Mutations in a minibinder against an HPr family phosphocarrier protein

The starting design was a helical minibinder of 94 residues, modelled with its first two helices lying against an HPr family phosphocarrier protein from Planctomycetia.

Target sequence: MSTSSMDQPSASRILRVLNPEGLHARAAMEVAKLLSGFEAKVYLVKGGNRVDGTDVLEILSLGAMQYQELIVEACGAQAVEAVEALAALLESSFFDESM

Starting design: DKELKREVLELFFEALAEVARKVKELRRKNPEKAEEFKEIVYFFLESKADFRDKVREWMREGMSDEEARRRAEEFIEDFKRDLEDIIEEILEEQ

Co-folded model of the target and the binder:
């Protein structure tokens, strides 16, 4: 992870949803908005479902709830940066106040 | 109390995820109406907020687990019915 982004063009990480309401409502919108700002193709995977992390409807279809884990898969020039940004977002309690 | 809230919220989240998968397919089959499908996303967000507020009320009332599940299922049925109306309007276009 501390190497260049070219060493991890298919960056992958397990992230745990800490938001009490899961990846729905405002959290899904914030994830899609965040990931859209990176030059990376990002997928979220849970329970056999693999969805586009920049599409709110697809994120909602994933059904990720609090304390559930998901796999983030990213590739592209900013794959590592996108995964790190998403990890920081999902590990914060920011969403409790926005809901 | 906390386990009741989580269990009941999960019923709605699973239902929402199920219908979102169906809506995703409908959007894919109707690309010319992709912008209109954003209304469904807003409907999902509003419904989730409403459901959360209902669950909070049920917990304050000391509602039993069984009654809370029953009311959640009623909410889900209404949610699906409202969604079908929105989809119908989008697909009719005229």
């Amino acid at each position: 992870m501390s190497t260049s982004s070219m060493d991890q063009p298919s960056a992958s990480r397990i992230l745990r949803v800490l938001n009490p309401e899961g990846l729905h409502a405002r959290a899904a919108m914030e994830v899609a908005k965040l990931l859209s700002g990176f030059e990376a193709k990002v997928y979220l995977v849970k329970g056999g479902n693999r969805v586009d992390g920049t599409d709110v409807l697809e994120i909602l279809s994933l059904g990720a709830m609090q304390y559930q884990e998901l796999i983030v898969e990213a590739c592209g020039a900013q794959a590592v940066e996108a995964v790190e940004a998403l990890a920081a977002l999902l590990e914060s309690s920011f969403f409790d106040e926005s809901m | 109390d906390k386990e009741l809230k989580r269990e009941v919220l999960e019923l709605f989240f699973e239902a929402l995820a199920e219908v979102a998968r169906k809506v995703k397919e409908l959007r894919r089959k109707n690309p010319e109406k992709a912008e209109e499908f954003k209304e469904i996303v807003y409907f999902f967000l509003e419904s989730k907020a409403d459901f959360r507020d209902k669950v909070r009320e049920w917990m304050r009332e000391g509602m039993s687990d069984e009654e809370a599940r029953r009311r959640a299922e009623e909410f889900i049925e209404d949610f699906k019915r409202d969604l079908e109306d929105i989809i119908e309007e989008i697909l009719e276009e005229q």

Binder L16, A20, V23, V41 and F44 gathered around target V56, L57 and L60, while binder F13 and L45 reached the stretch from target E21 to M29. Salt bridges joined binder R27 to target D55 and binder K48 to target E21. All structures and changes in binding described here were computed, and none was checked by experiment. Each variant was made from, and compared with, the best design so far, called the template. Mutated residues always belong to the binder.

Variant 1. E10->Q and R27->L altered two helix 1 residues: E10 lay against target M65, and R27 paired with target D55 and touched L57. The pair was computed to be strongly unfavorable, and no reliable binding pose emerged. Leucine cannot form the salt bridge, a plausible cause, although the two effects were not separated.

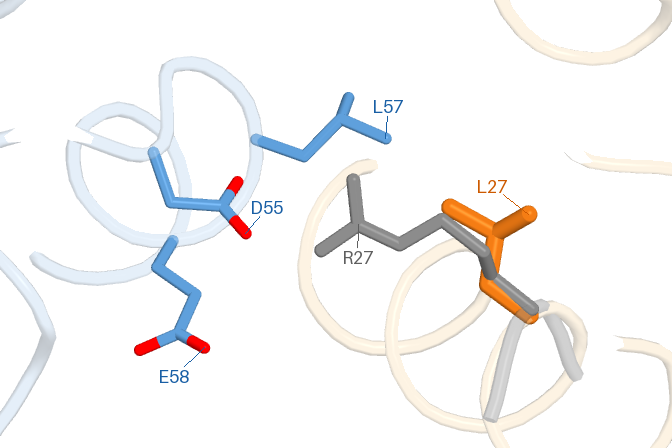
R27->L near target D55, L57 and E58, with the old side chain in gray, the new one in orange and target residues in blue. Here and below, any dashes link polar atoms that lie close in one sampled model; the description keeps to bonds found in a majority of the models.

Variant 2. R27->W alone exchanged the arginine that met target D55 and L57 for a large aromatic residue. It was computed to be highly unfavorable, again leaving the pose uncertain. A nonpolar surface for target L57 apparently could not make up for losing the positive charge beside D55.

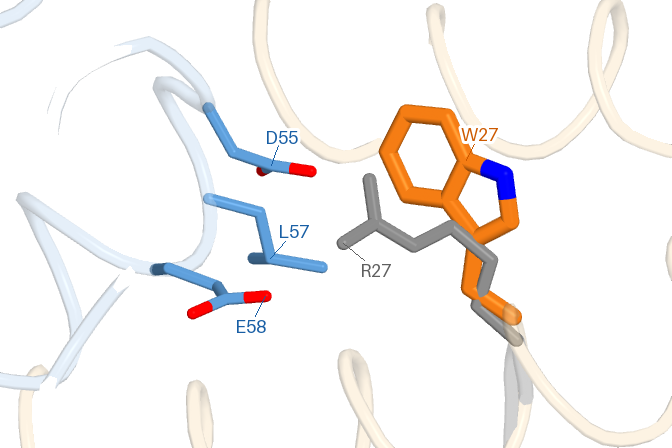
R27->W overlaid on the template's pose, with target D55, L57 and E58.

Variant 3. A20->R lengthened a helix 1 side chain that rested on target L60 and S61. The change was computed to be very unfavorable, and the binder could not be placed with confidence. Alanine probably lets the helix approach closely here, leaving little room for arginine.

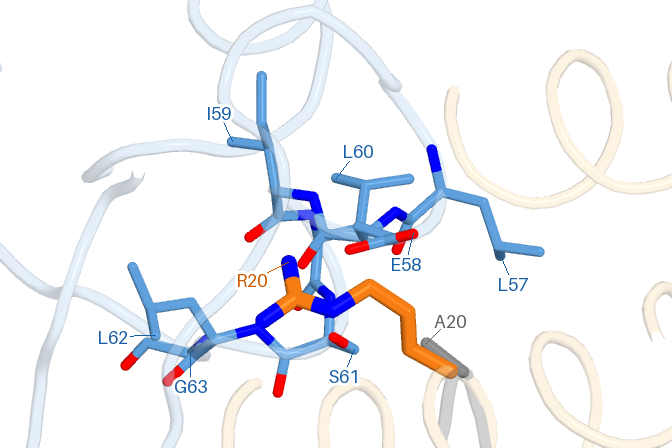
A20->R overlaid on the template's pose, with target L57 through G63.

Variant 4. K24->L replaced a helix 1 lysine that lay against target E58 without forming a salt bridge. This was computed to be favorable, and the variant became the template. L24 touched both target L57 and E58, suggesting that extra nonpolar contact was worth more here than the charge.

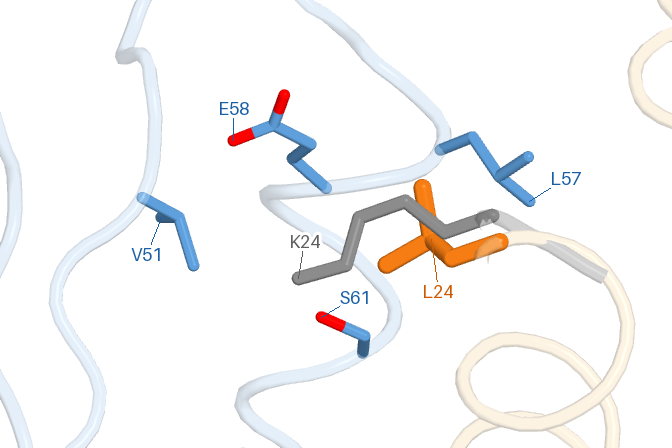
K24->L with target V51, L57, E58 and S61.

Variant 5. E14->K and A17->P fell in helix 1, where E14 contacted target M65 and A17 only grazed target L60, S61 and G63. Together they were computed to be neutral and were not kept. P17 settled against target S61 and G63, but K14 had no lasting partner and binder L16 lost target L60. Helix 2 gained contacts with target E21, R26 and M29, so gains and losses may have cancelled.

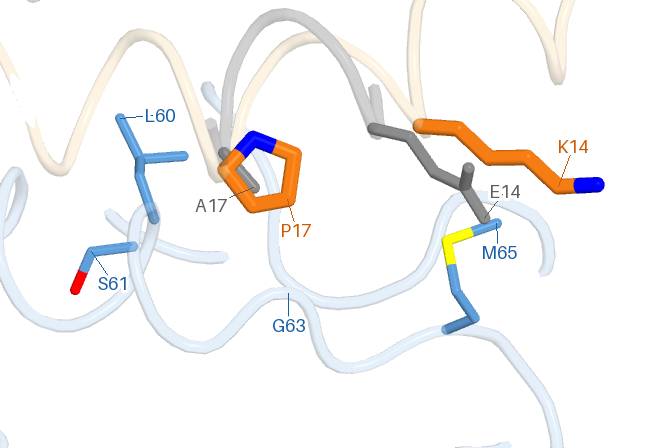
A17->P and E14->K with target L60, S61, G63 and M65.

Variant 6. R56->K shortened a helix 2 residue that scarcely reached target E97. The computed effect was negligible, and the template stayed. K56 made no persistent contact, consistent with a peripheral position.

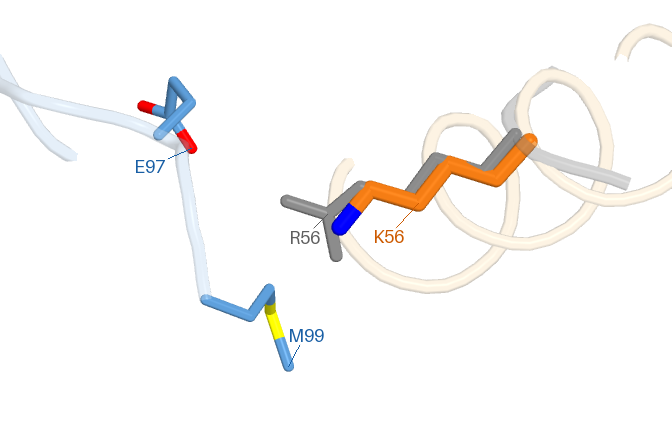
R56->K with target E97 and M99.

Variant 7. L24->A trimmed the leucine lying on target L57 and E58, and L45->Y enlarged a helix 2 residue on target A25 and M29. The combination was computed to be unfavorable. A24 retained only target L57, while Y45 added target R26. Reduced packing at position 24 or crowding by the tyrosine could be responsible.

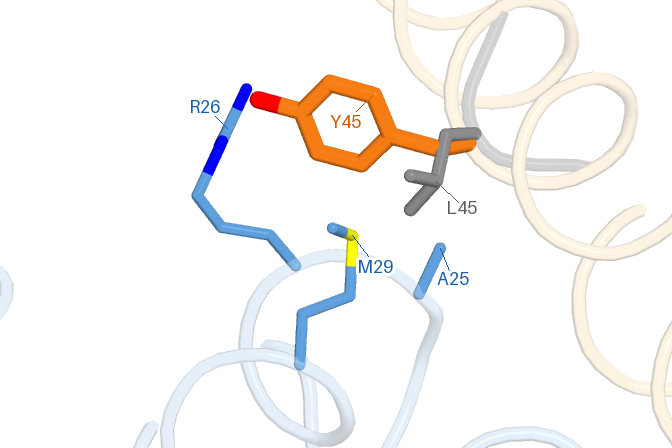
L45->Y with target A25, R26 and M29.

Variant 8. R27->G removed the side chain paired with target D55, and R52->V replaced a helix 2 arginine touching target M99. This variant was computed to be unfavorable, and its pose shifted. G27 made no stable contact, V52 met target E21, and binder V41 gained target L57. Loss of the salt bridge would fit the earlier results at position 27, but glycine's poor helix propensity or the valine may also have contributed.

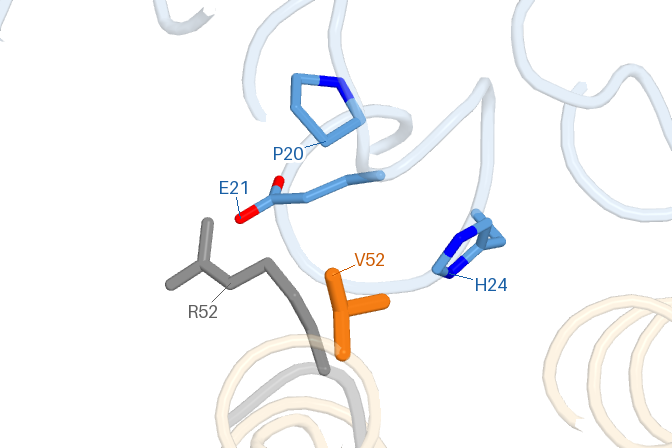
R52->V with target P20, E21 and H24, the old binder overlaid on the new pose.

Variant 9. E14->F put an aromatic ring where glutamate had contacted target M65. It was computed to make little difference and was dropped. F14 only brushed the methionine, so the ring probably buried little surface; elsewhere, binder R52 reached target E21.

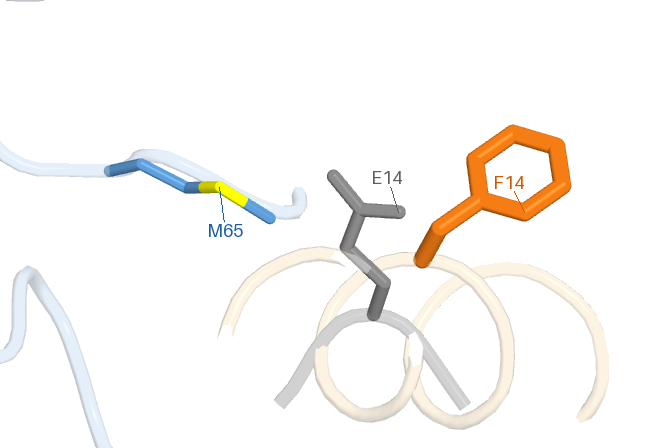
E14->F with target M65.

Variant 10. K48->E reversed the charge of the helix 2 residue that formed a salt bridge with target E21. The reversal was computed to be strongly favorable and gave a new template. E48 packed against target H24 and A25 and hydrogen-bonded to H24 and the A25 backbone. Binder V41 gained target L57, while binder A20 and L24 lost target S61 and L57, respectively. Target A25 lies at the start of a helix, where free backbone NH groups suit a carboxylate, and this probably outweighed the lost ion pair.

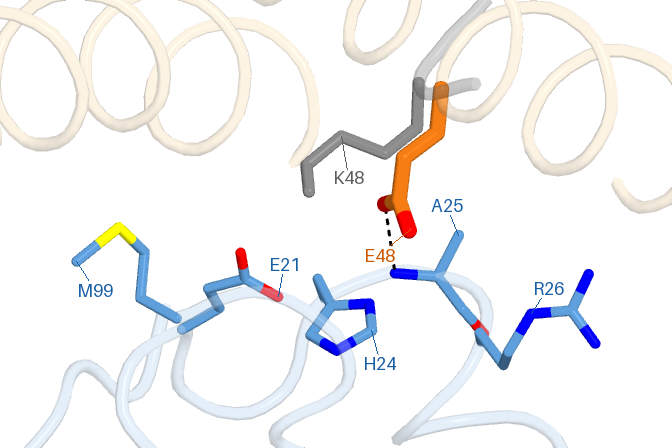
K48->E with target E21, H24, A25, R26 and M99.

Variant 11. R21->L replaced a helix 1 arginine that lay on target S61 and hydrogen-bonded to its backbone. The substitution was computed to be unfavorable. L21 still touched target S61, and binder A20, L24 and R56 picked up contacts with target S61, L57 and M99, respectively. The added packing seemingly did not compensate for the missing hydrogen bond.

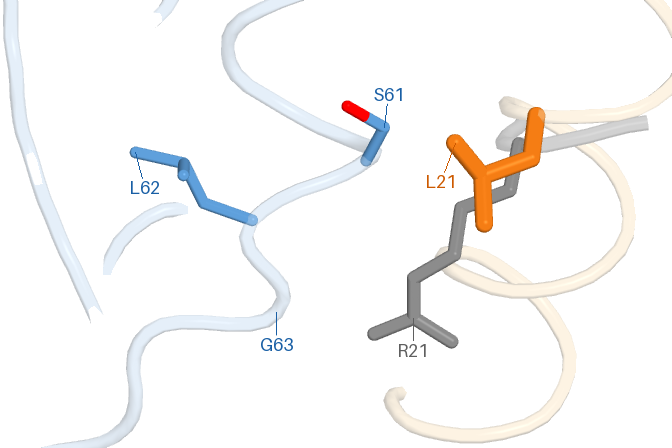
R21->L with target S61, L62 and G63.

Variant 12. F13->H changed a helix 1 ring resting on target E21 and H24, and R56->K changed a residue that by now had no regular target contact. The pair was computed to be favorable, and both mutations entered the template. H13 kept the packing and added a hydrogen bond to target E21, whereas K56 only skimmed target M99. Binder L24 regained target L57, and binder E48 lost its hydrogen bond to target H24. Because R56->K alone had been neutral on an earlier template, the histidine was the likelier source of the gain, though it was not tested alone.

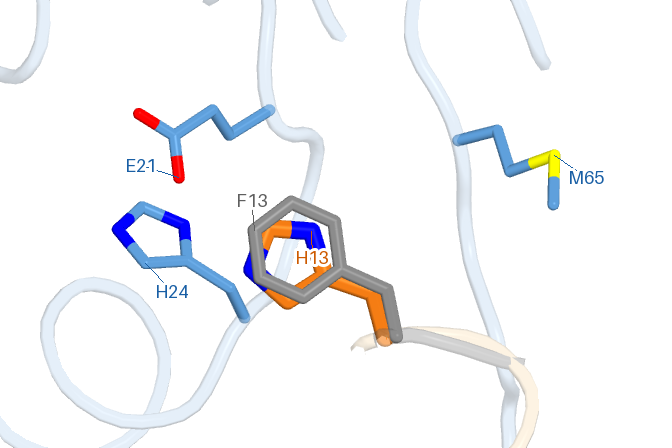
F13->H with target E21, H24 and M65.

Variant 13. D65->P altered a helix 3 residue that did not engage the target. It was computed to be neutral and was not retained. P65 likewise made no contact, which probably explains the indifference, although binder E10 came to touch target M65.

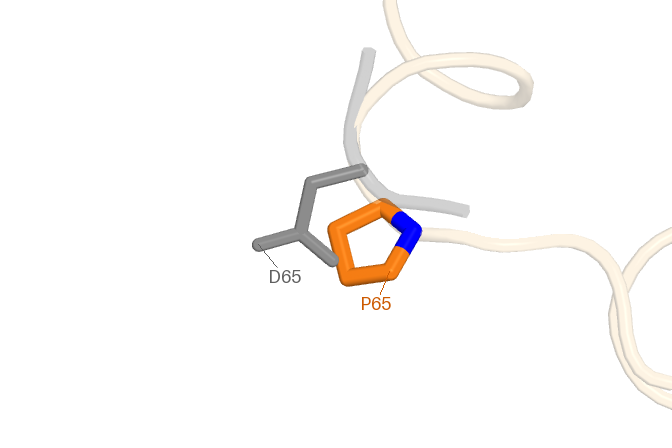
D65->P, with no target residue close enough to be drawn.

Variant 14. A20->Q enlarged the alanine on target L60, and D53->V changed a helix 2 residue with no consistent target partner. The result was computed to be strongly unfavorable, with no dependable pose. As with arginine, crowding at position 20 was a likely cause, but an effect of the valine could not be excluded.

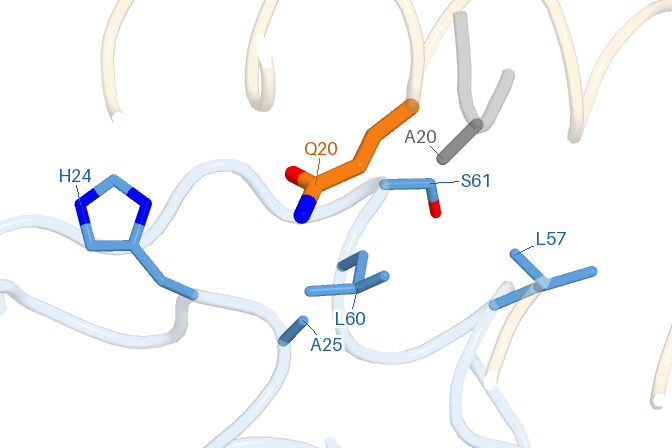
A20->Q with target H24, A25, L57, L60 and S61.

Variant 15. E61->Q removed a charge from a helix 2 residue outside the interface. Computed binding was essentially unchanged, and the template stood. Q61 also stayed clear of the target.

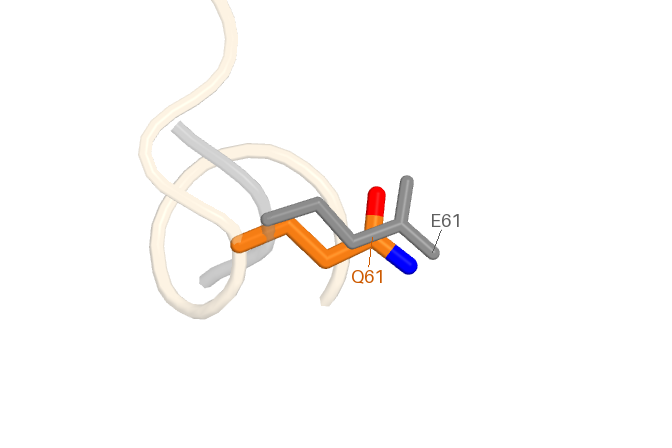
E61->Q, with no target residue close enough to be drawn.

Variant 16. R6->Y replaced a helix 1 arginine that grazed target Q66, and A49->D a helix 2 alanine with no lasting target contact. The two were computed to be neutral and were not adopted. Y6 lay against target P20, D49 formed a salt bridge with target R26, binder E10 touched target M65, and binder E48 recovered its hydrogen bond to target H24. These new contacts do not explain the absence of a gain.

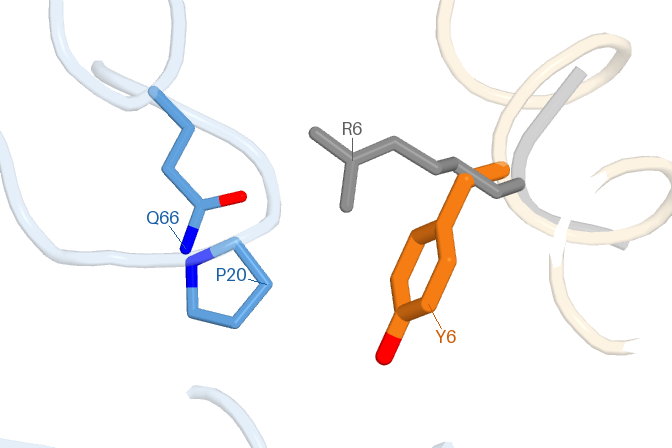
R6->Y with target P20 and Q66.

The best design overall was variant 12, carrying F13->H, K24->L, K48->E and R56->K. It was computed to be far more favorable than the start and had a confidently predicted interface.

Final design: DKELKREVLELFHEALAEVARKVLELRRKNPEKAEEFKEIVYFFLESEADFRDKVKEWMREGMSDEEARRRAEEFIEDFKRDLEDIIEEILEEQ

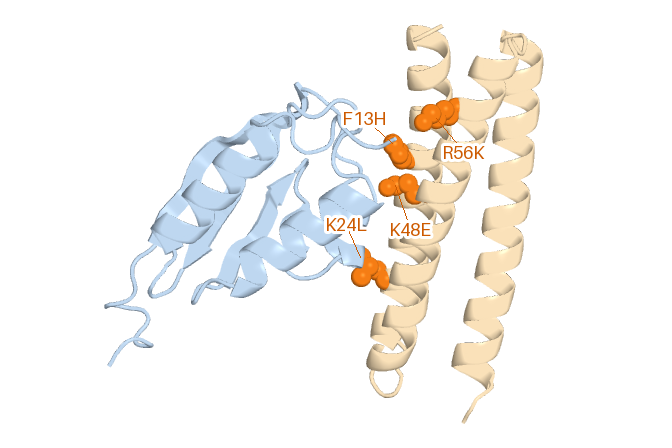
The final complex, with the target in pale blue, the binder in pale orange and the side chains that differ from the start as orange spheres.

Against this target, the predictions favored a nonpolar center bordered by precisely placed polar groups. In the final model, binder L16, V23, L24, V41 and F44 covered the patch formed by target V56, L57 and L60, and binder L45 lay on target A25, R26 and M29. Only position 24 was varied among these, and leucine was preferred there to lysine. Position 20, against target L60, appeared to need a small side chain.

Around that center, the models favored glutamate at binder position 48, bonded to the backbone of target A25 and R26, and probably histidine at 13 for target E21, which also paired with binder R52. They favored keeping arginine at 27 for target D55 and E58, and at 21 for the target S61 backbone. The predictions argued against enlarging position 20 or giving up either of those two arginines for a nonpolar residue, and showed little benefit from the changes tried at the rim or away from the interface.